# Substitutions in a minibinder against a halobacterial output domain

The target was a halobacterial output domain-containing protein from Halobacteria, modelled with this sequence: MGTRVHLDDWDAVREQLRRFGESGDVTADGERIRVEFGSAHVDVSRTGRVSTGMPLHDFEQDEPVDLVVDHESGSLTVEGDDVSYTFRRPGG

The starting design was a helical minibinder of 85 residues: SPGESLAELVARLERLVEYSYREAGEGASPEFKEEARREYRELFEQIKAKVRARDPRIAARLERRYVGGNPIGVLELLKRFVANQ

The site comprised several target strands and the loops beside them. Binder helices 1, 2 and 4 gathered around the target loop bearing P55 and L56. Helix 1 also reached target S39 and R88, while binder N70 and I72 lay along the target strand from S84 to T86.

No experiments stand behind these structures and outcomes; all are computed predictions. Each variant was made from the running best and compared with it.

## G25L

Against the starting design, the G25L variant won on predicted affinity. Glycine has no side chain, and at this position in helix 1 it had only grazed target F37, G38 and P90. Leucine packed against target F37, P90 and G91, and probably helped by covering this largely nonpolar patch.

Elsewhere, binder S20 and A28 gained contact with target P55, and binder Y21 with target P90, while the salt bridge from binder E18 to target R88 was lost. G25L was carried forward.

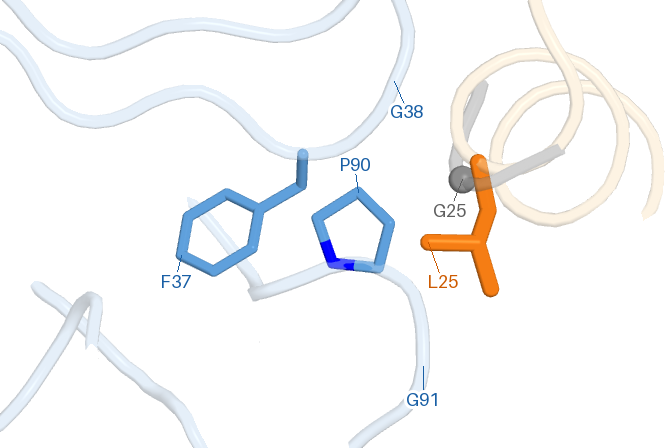
G25L is shown with the old residue in gray, the new side chain in orange, and target F37, G38, P90 and G91 in blue. The close-ups each come from a single predicted structure, whose polar contacts are dashed; a bond that most other predictions lack is treated as absent in the text.

## Y21D

Relative to the running best, Y21D was predicted to be beneficial for binding. The tyrosine in helix 1 had rested against target M54, R88 and P90. Aspartate exchanged that packing for a salt bridge with R88, and binder A28 lost its contact with target P55. A polar partner for the arginine was apparently worth more than the broad surface of a ring. Y21D joined G25L in the running best.

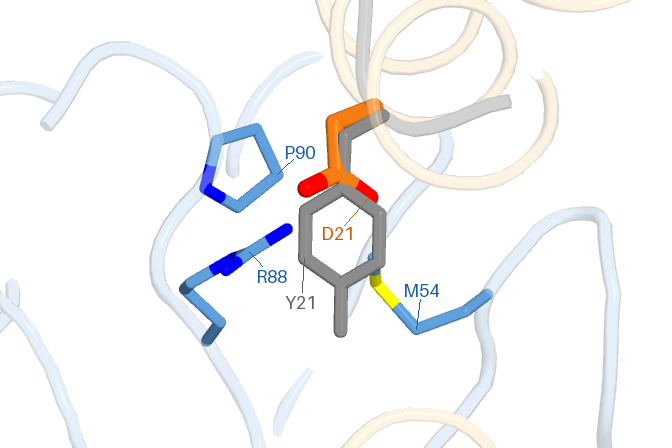
Y21D is shown beside target M54, R88 and P90.

## R37Q

With R37Q, the computed affinity was lowered relative to the running best. From helix 2, the arginine had hydrogen-bonded to the backbone of target M54, P55 and H57, lain against P55, L56 and H57, and formed a salt bridge with D58. Glutamine kept only the bond to P55 and the packing on L56. Being shorter and uncharged, it presumably could not sustain the rest of the network. Arginine was retained.

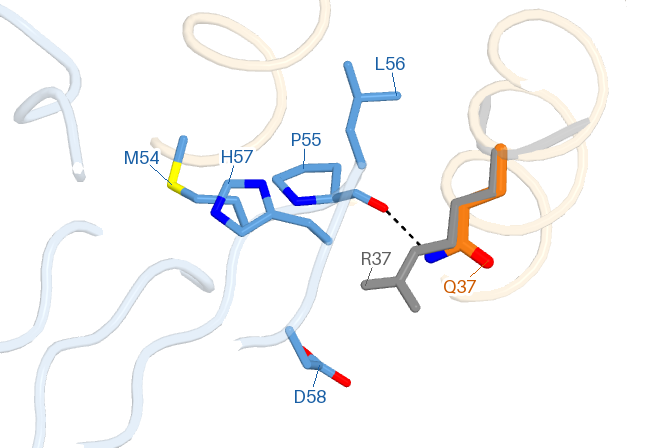
R37Q is shown with the target segment from M54 to D58.

## S29T

The binder carrying S29T roughly matched the running best in predicted binding. Neither serine nor threonine at this loop position made lasting contact with the target, so the added methyl group probably had little to act on. The substitution was not kept.

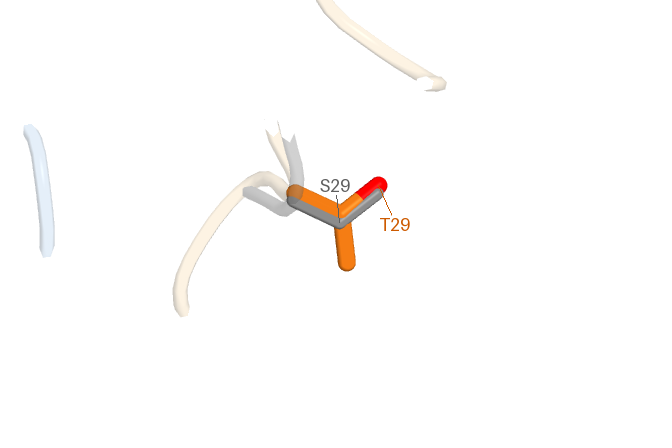
S29T is shown with no target residue near enough to be drawn.

## D21Q + K33V

D21Q + K33V improved the predicted affinity. In helix 1, glutamine gave up the salt bridge with target R88 but hydrogen-bonded to that residue's backbone and packed against target M54, R88 and P90. It thus combined a polar interaction with the packing that tyrosine had once supplied. In helix 2, valine rested on target P55, as lysine had.

The contacts changed more at position 21, but this variant could not assign the gain to either substitution. Both were carried forward, giving a running best with Q21, L25 and V33.

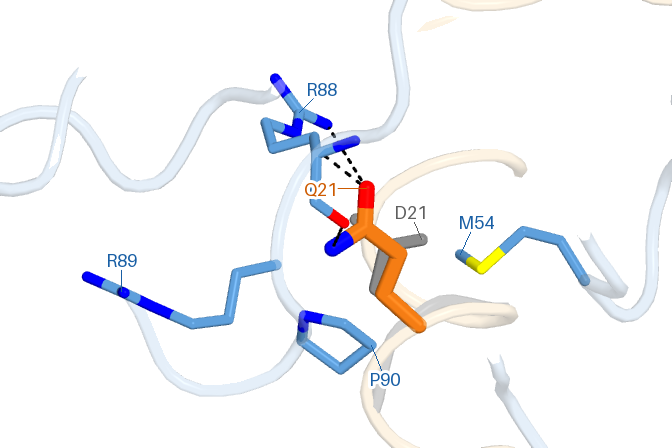
D21Q is shown with target M54, R88, R89 and P90.

## V33W

Once V33W was introduced, the modelled interaction weakened sharply. Valine in helix 2 had sat against target P55, whereas the tryptophan variant could not be placed reliably on the target. The large, rigid indole may have been too much for a space that accepted compact valine or flexible lysine. Valine stayed.

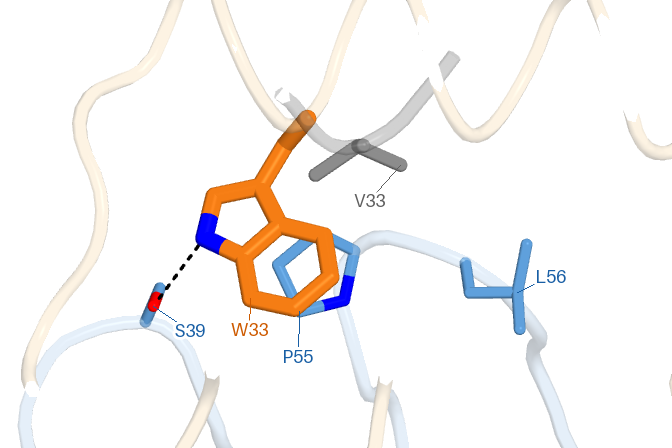
V33W is shown near target S39, P55 and L56.

## V33K + N70D

Against the running best, the V33K + N70D variant about tied on predicted affinity. Lysine took over valine's contact with target P55. In the loop before helix 4, aspartate preserved asparagine's packing on target Y85 and its hydrogen bond to the T86 backbone, but lost the bond to the S84 backbone.

The tie hinted that the earlier gain owed little to valine, although opposing effects could have cancelled here. Neither substitution was kept.

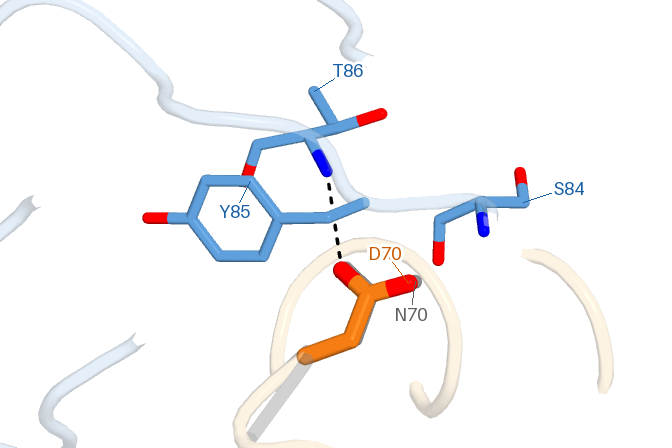
N70D is shown alongside target S84, Y85 and T86.

## Q21Y

Q21Y was predicted to be detrimental to binding relative to the running best. The original tyrosine, restored to helix 1, still packed against target M54, R88 and P90, but lacked glutamine's hydrogen bond to the R88 backbone. Binder E18 regained its salt bridge with target R88, evidently without making up the difference. This comparison isolated position 21 and suggested, as Y21D had, that a polar interaction from this position mattered. Glutamine remained.

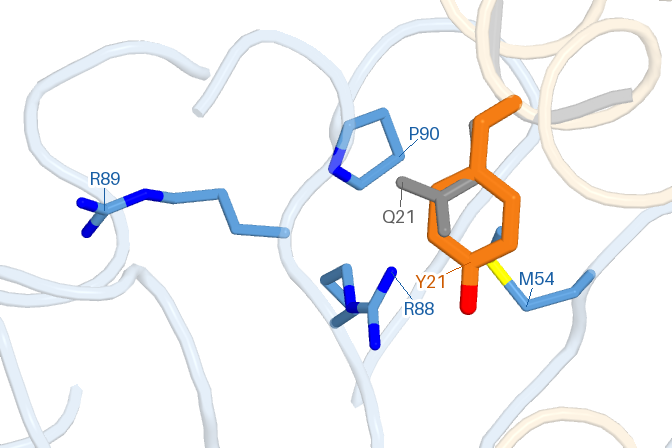
Q21Y is shown with target M54, R88, R89 and P90.

## G27S + V33L

With G27S + V33L, the computed affinity fell far below that of the running best. Binder G27, in a loop, had only brushed target S39, and binder V33 had leaned on target P55. The variant yielded no dependable bound arrangement, so its contacts could not explain the loss. Leucine branches farther from the backbone than valine and may have fitted poorly, but an effect of serine on the loop could not be excluded. Both were discarded.

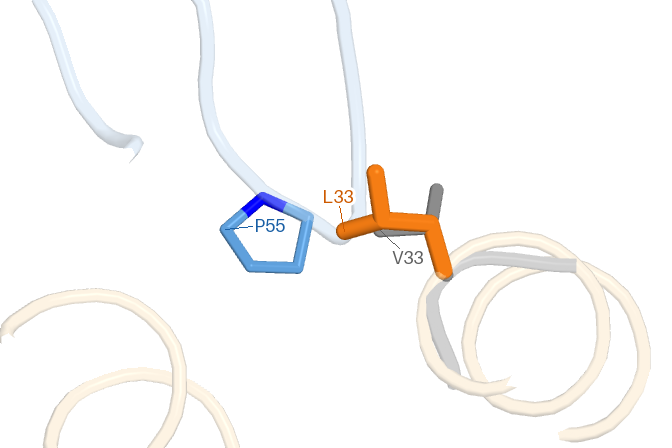
V33L is shown near target P55, with the variant laid onto the earlier design's pose.

## R37V

The binder carrying R37V greatly underperformed the running best in predicted binding, and its position on the target was uncertain. Valine's short hydrocarbon side chain could offer neither arginine's hydrogen bonds to the backbone of target M54, P55 and H57 nor a charge for target D58. That plausibly explained a heavier loss than with glutamine, which had kept part of the network. R37V was dropped.

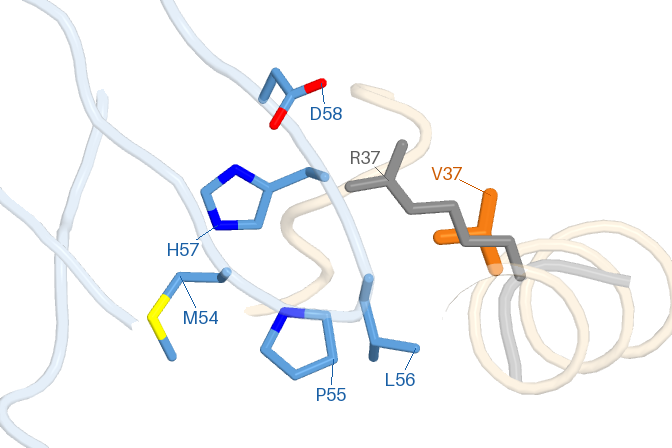
R37V is shown with target M54 to D58, the variant being superimposed on the earlier design's pose.

## G68K

G68K left the predicted affinity about as it was. Glycine in helix 3 had made only glancing contact with target F59 and Y85. Lysine packed against F59 and hydrogen-bonded to target Q61. The added contacts brought no clear benefit, perhaps because ordering a flexible side chain and removing water from it cost as much as they returned. Glycine was retained.

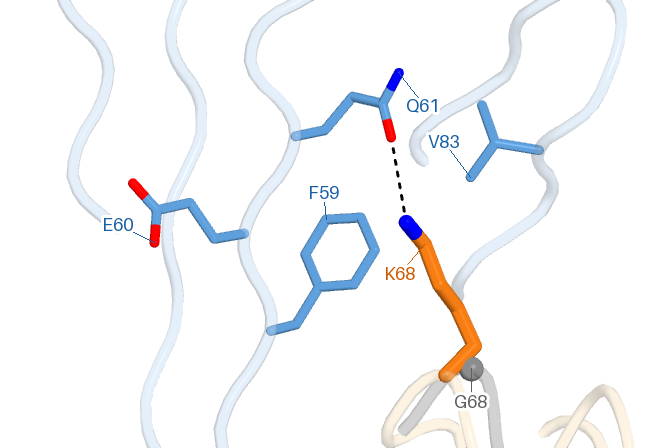
G68K is shown beside target F59, E60, Q61 and V83.

## G27H

Once G27H was introduced, the modelled interaction persisted at about the same strength. The loop glycine had skimmed target S39, and histidine instead lay against target G38. Position 27 therefore did not appear to require glycine. This shifted suspicion toward leucine in G27S + V33L, although serine itself had not been tested alone. G27H was not adopted.

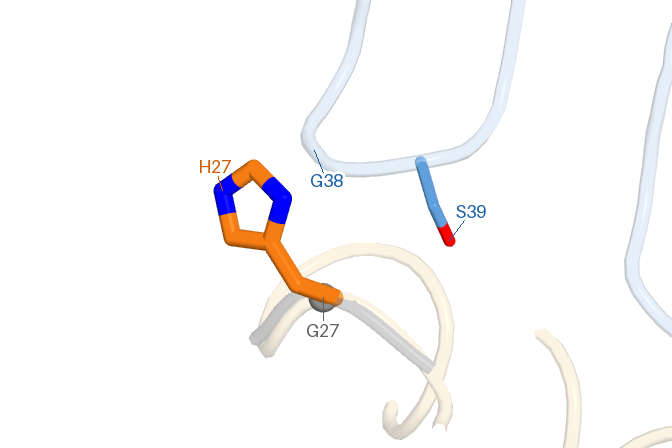
G27H is shown next to target G38 and S39.

## P71S

Against the running best, the P71S variant lost heavily on predicted affinity. Proline at the start of helix 4 had nestled against target L56 and H57, and with serine no trustworthy complex emerged. Proline supplies a nonpolar ring and restricts the backbone, so the loss could have reflected poorer packing, greater flexibility or both. Proline stayed.

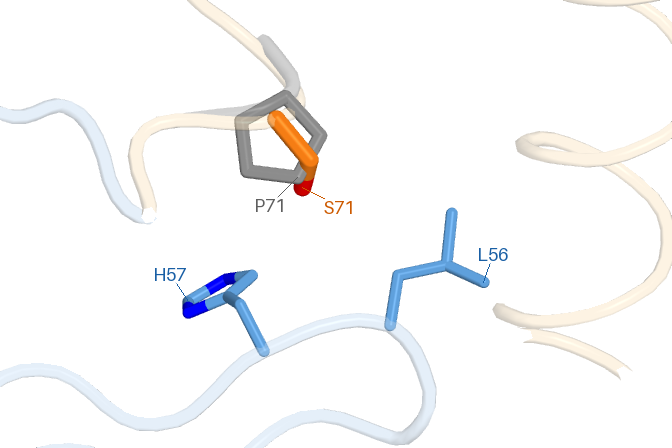
P71S is shown with target L56 and H57, the variant being laid onto the earlier design's pose.

## G27K + R37K

Relative to the running best, G27K + R37K was expected to be highly detrimental to binding. Neither the lysine in the loop nor the one in helix 2 held a stable contact with the target. Position 37 thus lost its grip on target M54 to D58 despite keeping a positive charge. Lysine's amine probably could not reproduce the hydrogen-bond geometry of arginine's flat guanidinium group, although G27K may also have contributed. The pair was rejected.

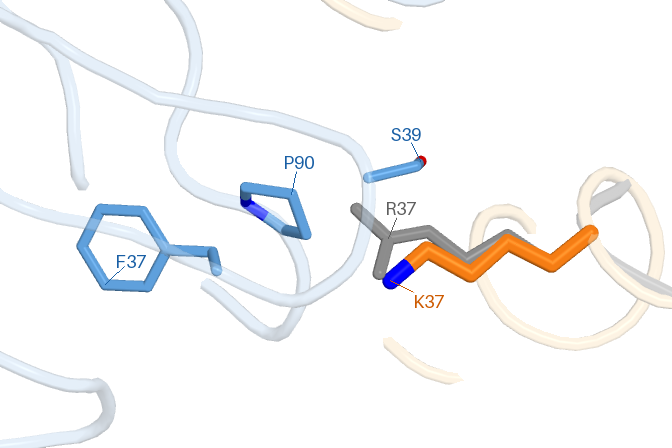
R37K is shown with target F37, S39 and P90, the old binder being laid onto the new pose.

## Q21I + R37F

With Q21I + R37F, the computed affinity was greatly lowered, and no binding mode could be assigned with confidence. Both substitutions replaced side chains that had hydrogen-bonded to the target backbone, from helices 1 and 2 respectively, with hydrophobic ones that could not. The earlier losses at binder position 37 made phenylalanine a likely contributor, but the share due to isoleucine was unknown. Neither was kept.

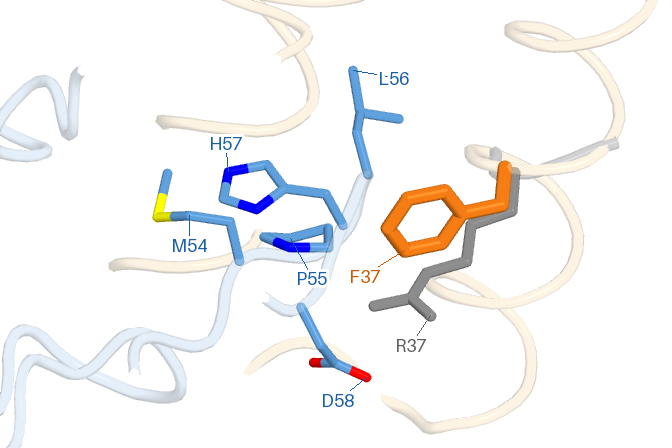
R37F is shown with target M54 to D58, the variant being overlaid on the earlier design's pose.

## L25Y

The binder carrying L25Y approximately matched the running best in predicted binding. Leucine in helix 1 had covered target F37 and P90, whereas tyrosine covered P90 and G91. The patch seemed to accept either an aliphatic or an aromatic side chain. Leucine was retained.

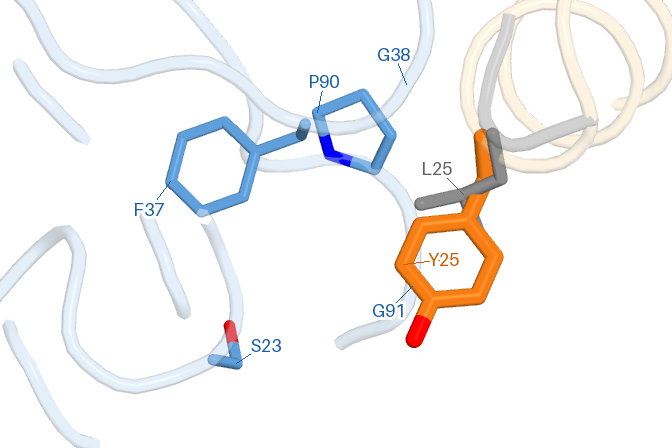
L25Y is shown with target S23, F37, G38, P90 and G91.

## The overall best design

The overall best carried Y21Q + G25L + K33V relative to the start. It was predicted to bind far better than the starting design, and its interface was modelled with confidence.

Its sequence was: SPGESLAELVARLERLVEYSQREALEGASPEFVEEARREYRELFEQIKAKVRARDPRIAARLERRYVGGNPIGVLELLKRFVANQ

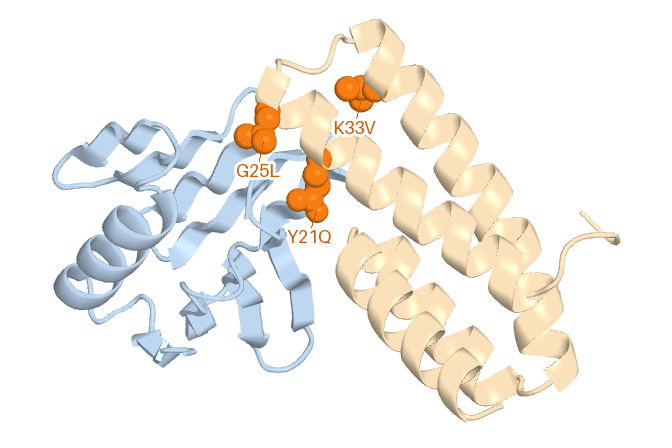
The final complex is shown with the target in pale blue, the binder in pale orange, and the side chains changed by Y21Q + G25L + K33V as orange spheres.

## What this target wants from a binder

The predictions favored a close hold on the target segment from M54 to D58. Binder R37 supplied backbone hydrogen bonds, packing and a salt bridge there, and every variant that replaced it fared worse. Binder P71 met target L56 and H57 and could not be exchanged for serine. Binder L16, S20, A24, F32 and Y40 also surrounded target P55 and L56, but were never varied.

Around target R88 and P90, the predictions favored a side chain at binder position 21 that made a polar interaction with R88, with glutamine also providing packing. Position 25 did better with a substantial side chain over P90, and leucine and tyrosine served about equally. Extra contacts from binder positions 27 and 68 brought no clear advantage.

At binder position 33, valine and apparently lysine suited target P55. The predictions argued against tryptophan there and, less certainly, leucine. The other changes to avoid were a return to tyrosine at 21 or glycine at 25, serine at 71, and any of the tested replacements for binder R37.